# Mutations in an antibody Fv against human PPT2

The binder covers a largely helical surface of human lysosomal thioesterase PPT2, where aromatic and aliphatic side chains lie among charged residues and adjoining loops. Every structure and outcome described here is computed, and none rests on a binding measurement.

Target sequence: SYKPVIVVHGLFDSSYSFRHLLEYINETHPGTVVTVLDLFDGRESLRPLWEQVQGFREAVVPIMAKAPQGVHLICYSQGGLVCRALLSVMDDHNVDSFISLSSPQMGQYGDTDYLKWLFPTSMRSNLYRICYSPWGQEFSICNYWHDPHHDDLYLNASSFLALINGERDHPNATVWRKNFLRVGHLVLIGGPDDGVITPWQSSFFGFYDANETVLEMEEQLVYLRDSFGLKTLLARGAIVRCPMAGISHTAWHSNRTLYETCIEPWLS

Starting Fv: VH: QVQLVQSGAEVKKPGSSVKVSCKASGGTFSSYVISWVRQAPGQGLEYLGYIIPIFGTANYNEKFKGRVTITADKSTSTAYMELSSLRSEDTAVYYCARVGYDSYGYEPFDYWGQGTMVTVSS VL: DVVMTQSPLSLPVTLGQPASISCRSSQSLVYSDGNTYLYWFQQRPGQSPRRLIYKVSNRDSGVPDRFSGSGSGTDFTLKISRVEAEDVGVYYCMQGTHWPYTFGQGTKLEIK

A model of the two together, with the target as the first chain:
Amino acid sequence: SYKPVIVVHGLFDSSYSFRHLLEYINETHPGTVVTVLDLFDGRESLRPLWEQVQGFREAVVPIMAKAPQGVHLICYSQGGLVCRALLSVMDDHNVDSFISLSSPQMGQYGDTDYLKWLFPTSMRSNLYRICYSPWGQEFSICNYWHDPHHDDLYLNASSFLALINGERDHPNATVWRKNFLRVGHLVLIGGPDDGVITPWQSSFFGFYDANETVLEMEEQLVYLRDSFGLKTLLARGAIVRCPMAGISHTAWHSNRTLYETCIEPWLS
Amino acid sequence: QVQLVQSGAEVKKPGSSVKVSCKASGGTFSSYVISWVRQAPGQGLEYLGYIIPIFGTANYNEKFKGRVTITADKSTSTAYMELSSLRSEDTAVYYCARVGYDSYGYEPFDYWGQGTMVTVSS
Amino acid sequence: DVVMTQSPLSLPVTLGQPASISCRSSQSLVYSDGNTYLYWFQQRPGQSPRRLIYKVSNRDSGVPDRFSGSGSGTDFTLKISRVEAEDVGVYYCMQGTHWPYTFGQGTKLEIK
Repeated sequence: SYKPVIVVHGLFDSSYSFRHLLEYINETHPGTVVTVLDLFDGRESLRPLWEQVQGFREAVVPIMAKAPQGVHLICYSQGGLVCRALLSVMDDHNVDSFISLSSPQMGQYGDTDYLKWLFPTSMRSNLYRICYSPWGQEFSICNYWHDPHHDDLYLNASSFLALINGERDHPNATVWRKNFLRVGHLVLIGGPDDGVITPWQSSFFGFYDANETVLEMEEQLVYLRDSFGLKTLLARGAIVRCPMAGISHTAWHSNRTLYETCIEPWLS
Repeated sequence: QVQLVQSGAEVKKPGSSVKVSCKASGGTFSSYVISWVRQAPGQGLEYLGYIIPIFGTANYNEKFKGRVTITADKSTSTAYMELSSLRSEDTAVYYCARVGYDSYGYEPFDYWGQGTMVTVSS
Repeated sequence: DVVMTQSPLSLPVTLGQPASISCRSSQSLVYSDGNTYLYWFQQRPGQSPRRLIYKVSNRDSGVPDRFSGSGSGTDFTLKISRVEAEDVGVYYCMQGTHWPYTFGQGTKLEIK
């Protein structure tokens, strides 16, 4: 039989968004227990990411306990950051495949379509003023906002991303790395036509330098220092990169070709 | 010059609702955080919550969750605070105040509204 | 919630003499960015509060230099070197580090 699958949704999202993904899993892996976590839906997805991590942790514990052979995680968009932090804080997780579905793993520095409607002038160059403050850090999008032109503010003010990436010292950093490294596979999914994740290479742990030139994962300081285990995972052959063009941000969990190519092989 | 102007005083019965407005002028409203703070007669200050208009949602003090709604209208540069299920204990002056980016950085409460007296009596 | 405790709650002062107001927090106010989000406000009779000091010791524009703030961690002080008649009112400290952000009880400064 197949390992249980746990699904974690993204910003302004809910469990209903994954109905097509559930259909695909049922067709290819009949009998698989799939749980789409119904927490922090809609506007609640703006609550601080550490609060979300705690809530999702409480929900996954009984599921993992019932499946000693392991589980898989499929984590979409903002949900991929929740899941990565979850894997770091849980010393007893039994996750085999962590499938990161177009998640801003190195952060976000871009106007989304809904923010552009509100602020036709460039908003991304000014959002750091709100986000790198205590008032802003109470909202999830600011927890992973990563302004490459204000990296000093990011490094000091980020209450979430800079910590789970090991970019700022934390007493638990060594334990978090150890816990994260217990994952069997890290499956990275994303693509150039996403339209929301900026740069789209954030889904593959790439990100902008100060000139907005994208540096790939292997060029990032957090990789080179192996701050949370990326270099170790790559050396083990545990990182799978599955880029796919032509998929918009809201279509990743409802595209059959994407599922068959990038997700299905990892649902043992 | 940043200025916050609030709606006028209100007298309400227990169980009803009140909605107080706070209109901003000067500066860039989208870059503000609009906070709501109240002061019961002869008492100190109490923080109700705040809204970041860019995100279109508010952060609430848990004490008031379920009774307070804070919203913003970007087109009119106006924030609103609505308090429902009013009790006599809700009698207070309600202030809006901004957290904004100025020459000193991103700092709270450099500008306050004039206050709105809400009286709850039967 | 972080409790902010001011002392004294009532402060009668002779004109021209110094005044000192203490504010203690139940938790450290040092934020992850190294800043301490501790503020002082003055509320004159019948008026809205006015910011005097931001982030412990930084005097706001238009605030006389007789006002100064100091402190660290959990212990903070507002000093007025020479009290003037216009200084009558209630003084509040506020912390902006830990949501929900909270105020001290207030210190009423009066001329005796």

Binder residues are marked HC (heavy chain) or LC (light chain) and numbered sequentially along each chain; unmarked residues belong to PPT2. Each mutant is compared with the template, the best design so far, which is initially the starting Fv.

## HC V33A and LC W99T

HC V33 in CDR-H1 rests against W135, and LC W99 in CDR-L3 lies against E138. With both shortened, predicted binding is about the same, and the template stays.

HC A33 loses W135, LC T99 only grazes E138, and hydrogen bonds to W135 and the P134 backbone disappear elsewhere. HC Y106 gains contact with W135, which may compensate.

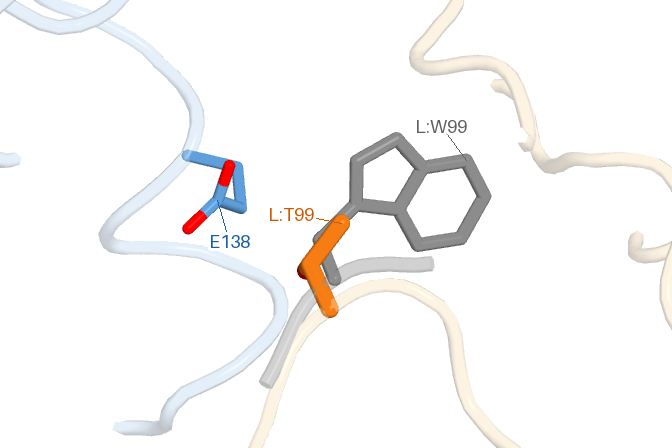
LC W99T beside E138, with the old side chain gray, the new one orange and the target blue. Throughout, dashed lines are the polar contacts of just the one model drawn; the text follows the consensus of the predictions, so the two can differ.

## LC Y31V and LC W99Y

LC Y31 in CDR-L1 contacts P134, while LC W99 meets E138. This mutant is a far poorer predicted binder and is dropped.

No reliable pose emerges, so its contacts cannot be read. Aromatic rings stack well on proline, and losing that pairing is a possible cause, although the two mutations are not separated.

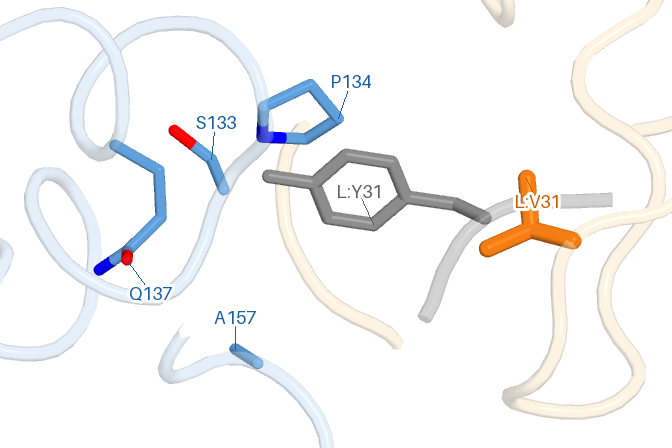
LC Y31V with S133, P134, Q137 and A157.

## HC S31H and HC V33A

In CDR-H1, HC S31 scarcely reaches I130 and HC V33 touches W135. Changing both gives a better predicted binder, which becomes the template.

HC H31 settles against M123, while HC A33 again gives up W135. HC F55 gains I130, HC Y106 trades R129 for W135, and LC S32 hydrogen-bonds to the N156 backbone. The longer reach of histidine may help, but neither mutation is tested alone.

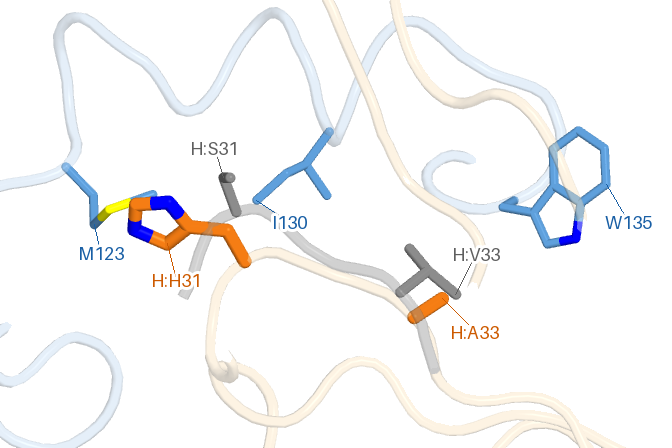
HC S31H and HC V33A with M123, I130 and W135.

## LC Y31I

The LC Y31 ring, which lies against P134, is now replaced on its own. The result is a poorer predicted binder, so tyrosine stays.

LC I31 finds no lasting contact. Although new contacts form elsewhere, HC F55 loses L127 and I130, and the HC G56 backbone loses its hydrogen bond to R43. A branched aliphatic side chain apparently cannot replace the flat ring, which may also help orient the Fv.

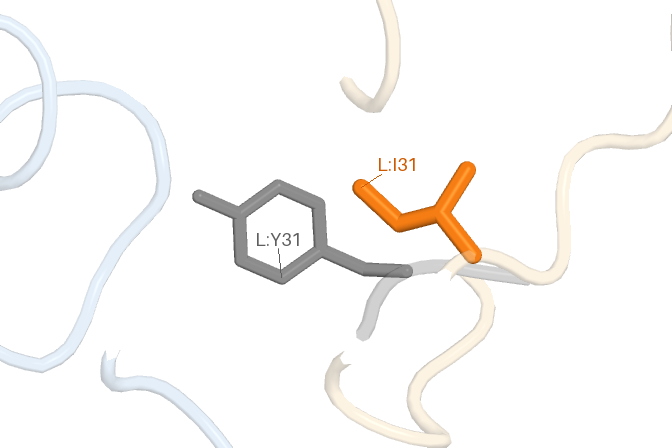
LC Y31I, with the old binder laid onto the new pose and no target residue near enough to draw.

## LC H98K

LC H98 in CDR-L3 has no stable contact with PPT2. Lysine here makes a better predicted binder and is carried forward.

LC K98 does not engage the target either, and the contacts leave the gain unexplained.

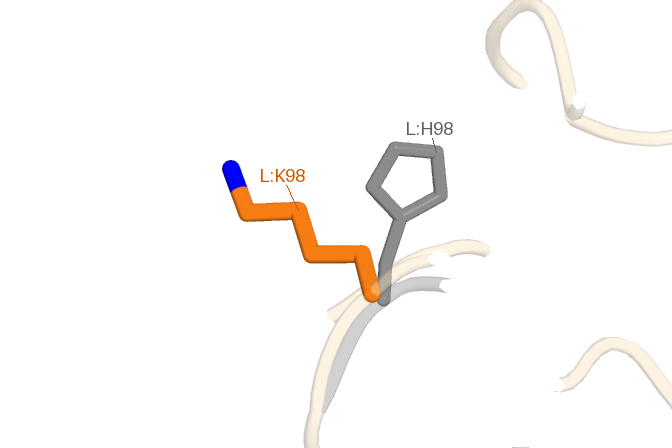
LC H98K, with no target residue within drawing range.

## HC H31S and LC K98E

HC H31, which touches M123, reverts to serine, and the noncontacting LC K98 takes the opposite charge. This pair yields a poorer predicted binder, leaving the template unchanged.

HC S31 touches F119 instead. HC F55 and HC Y101 lose I130, and LC S32 loses its bond to N156. Looser packing, the charge reversal or both could be responsible.

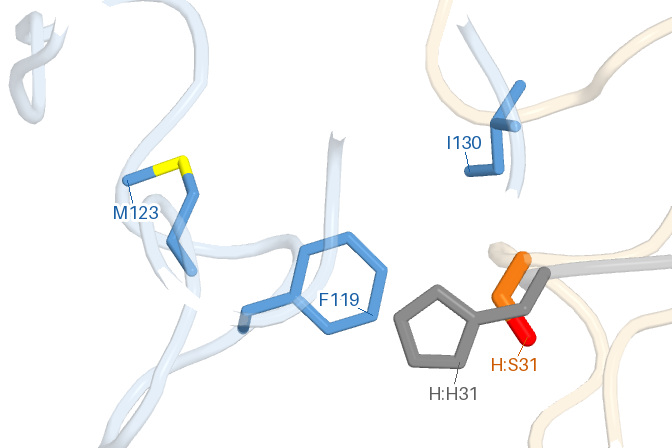
HC H31S with F119, M123 and I130.

## HC H31S, HC N59Y and LC K98H

HC N59 in CDR-H2 hydrogen-bonds to R47. Its replacement accompanies reversions of HC H31, on M123, and LC K98, which lacks a target partner. The mutant is a much poorer predicted binder and is set aside.

HC Y59 lies against E138 and F139 and bonds to the E138 backbone. However, HC S31 only brushes M123 and I130, and the same I130 and N156 contacts vanish as in the preceding mutant. The bulky ring may suit this charged patch badly, but the reversions could share the blame.

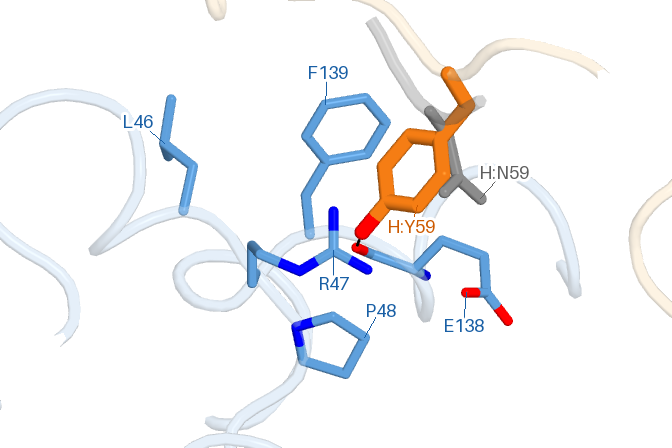
HC N59Y with L46, R47, P48, E138 and F139.

## HC H31S, HC G100S and LC K98H

The same reversions now accompany a mutation of HC G100 in CDR-H3. Of the three old residues, only HC H31 steadily touches the target, at M123. The combination is a poorer predicted binder and is not kept.

HC S31 makes only glancing contact, and HC S100 and LC H98 find no partner. HC Y106 loses I130, HC P108 loses W135, and LC Y101 loses its bond to P134. Replacing glycine may alter the loop's shape, though its effect cannot be separated from the reversions.

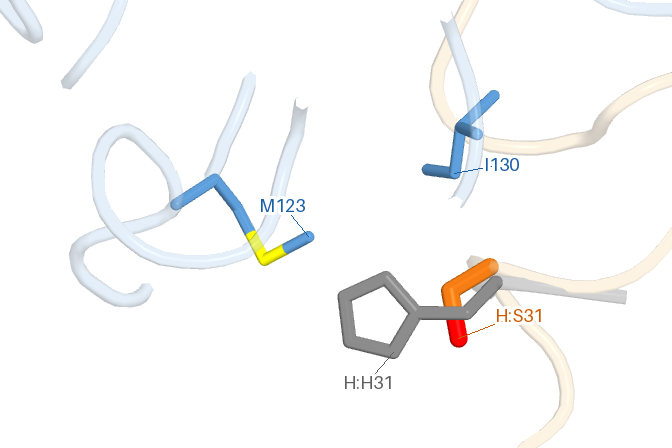
HC H31S with M123 and I130.

## HC T57Q, HC N59R and LC Y101F

In CDR-H2, HC T57 contacts L46 and F139, and HC N59 bonds to R47. LC Y101 in CDR-L3 touches W135 and hydrogen-bonds to the backbone of P134 and W135. Together the mutations produce a better predicted binder, the new template.

HC Q57 keeps the same partners. HC R59 contacts P48 and forms salt bridges with E51 and E138, despite the nearby positive R47. LC F101 gives up the hydroxyl's bonds and fits against P134 and W135. Both charge pairing and nonpolar packing are plausible contributors.

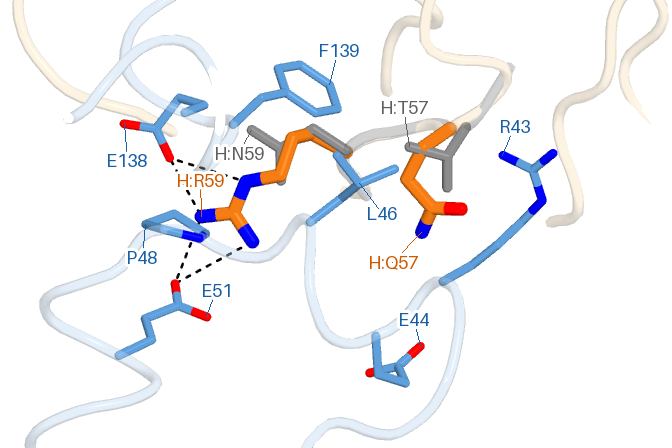
HC N59R and HC T57Q with R43, E44, L46, P48, E51, E138 and F139.

## HC R59N

This reversion removes the salt bridges from HC R59 to E51 and E138. The mutant is a comparable predicted binder, and the template retains arginine.

HC N59 hydrogen-bonds to R47 and E138. These bonds, with relief from repulsion by R47, may offset the loss. The salt bridges thus appear unnecessary for the preceding gain.

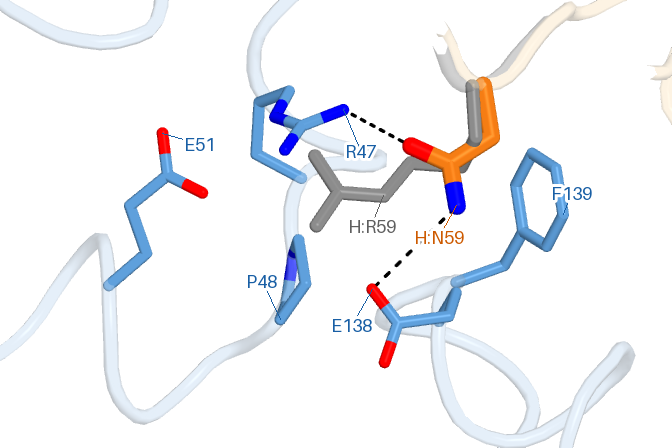
HC R59N with R47, P48, E51, E138 and F139.

## HC I52V

HC I52 in CDR-H2 sits against I130 and F139. Trimming it leaves predicted binding essentially unchanged, and isoleucine stays.

HC V52 reaches both partners, which probably explains the tolerance, although HC F55 and HC Y106 lose I130.

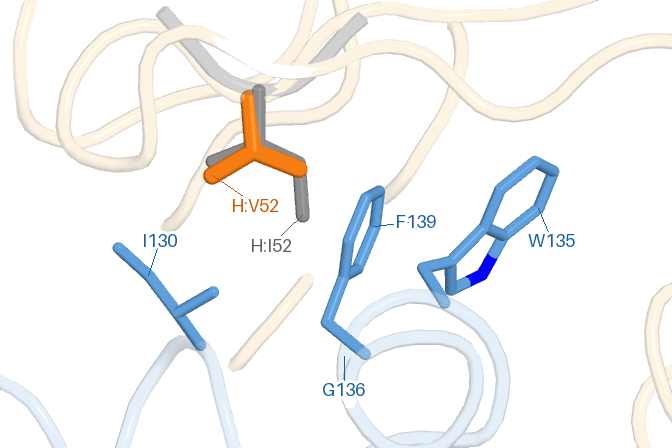
HC I52V with I130, W135, G136 and F139.

## HC H31D

An acidic side chain replaces HC H31, the neighbor of M123. This mutant is neither a better nor a poorer predicted binder, so the template holds.

HC D31 forms a salt bridge with R129, apparently exchanging one useful contact for another.

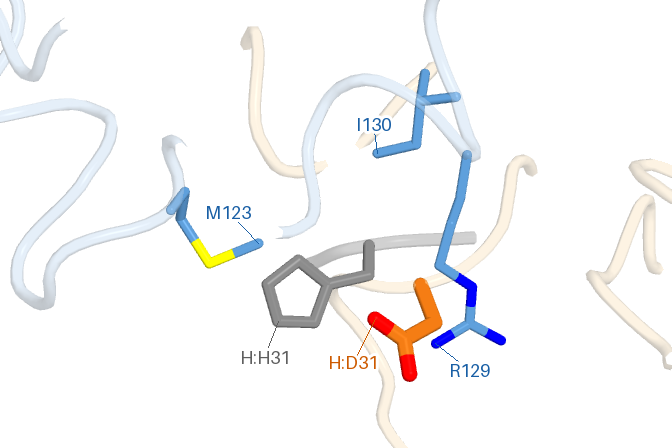
HC H31D with M123, R129 and I130.

## HC H31M, HC Q57T and HC Y104T

HC H31 touches M123, HC Q57 meets L46 and F139, and HC Y104 in CDR-H3 has no persistent partner. The triple mutant is a similar predicted binder and is not adopted.

HC M31 contacts M123 and I130, HC T57 retains L46 and F139, and HC T104 remains unengaged. Preserved packing probably accounts for the result.

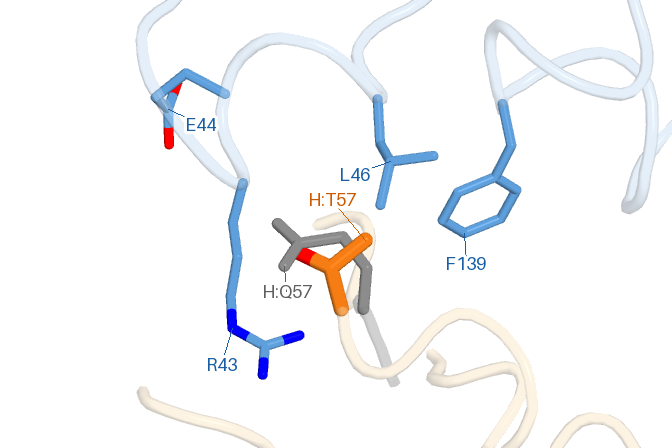
HC Q57T with R43, E44, L46 and F139.

## HC Y104T

The noncontacting HC Y104 is now mutated alone. Predicted binding stays level, and the template is retained.

HC T104 also has no steady partner. Some CDR-H2 contacts shift, but the ring appears dispensable.

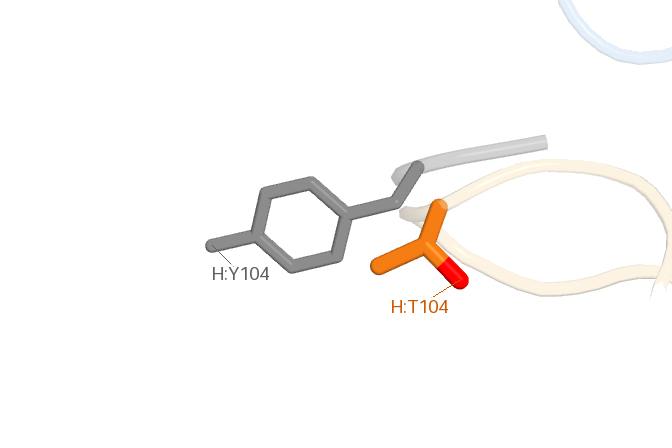
HC Y104T, with no target residue close enough to show.

## The final design and what PPT2 favors

The best design carries HC S31H, V33A, T57Q and N59R with LC H98K and Y101F. It is a far better predicted binder than the starting Fv, and its interface is modelled with confidence.

Final Fv: VH: QVQLVQSGAEVKKPGSSVKVSCKASGGTFSHYAISWVRQAPGQGLEYLGYIIPIFGQARYNEKFKGRVTITADKSTSTAYMELSSLRSEDTAVYYCARVGYDSYGYEPFDYWGQGTMVTVSS VL: DVVMTQSPLSLPVTLGQPASISCRSSQSLVYSDGNTYLYWFQQRPGQSPRRLIYKVSNRDSGVPDRFSGSGSGTDFTLKISRVEAEDVGVYYCMQGTKWPFTFGQGTKLEIK

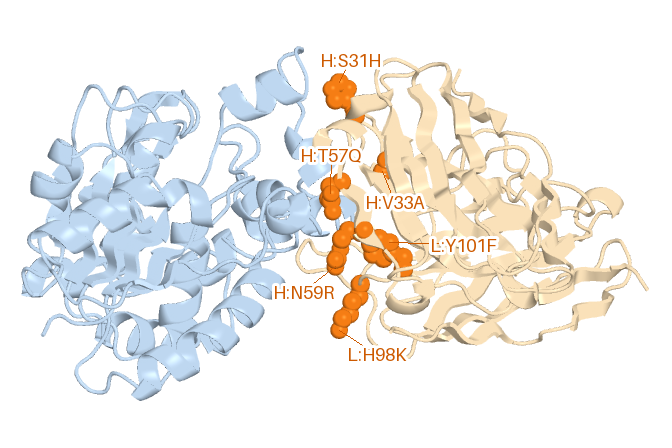
The final complex, with PPT2 pale blue, the binder pale orange and side chains that differ from the start as orange spheres.

The predictions favor aromatic and nonpolar cover for two neighboring patches. P134 and W135 are surrounded by LC Y31, LC Y37 and LC F101 together with HC Y47, HC Y50, HC V99, HC Y106 and HC P108. The patch containing F119, M123, L127, I130 and F139 takes HC I52, HC I54 and HC F55. Most of these roles are inferred from contacts alone, but single mutations support an aromatic ring at LC 31 and either isoleucine or valine at HC 52.

Other positions allow more variety. HC 31 accepts histidine, methionine or aspartate, reaching M123 or R129. HC 57 accepts glutamine or threonine, and HC 59 suits arginine or asparagine, which can bond to the charged patch around E138. Lysine is favored over histidine at LC 98 for reasons the contacts do not reveal.

The predictions argue against branched aliphatic residues at LC 31. They also disfavor combinations that restore serine at HC 31 while removing LC K98, especially with tyrosine at HC 59.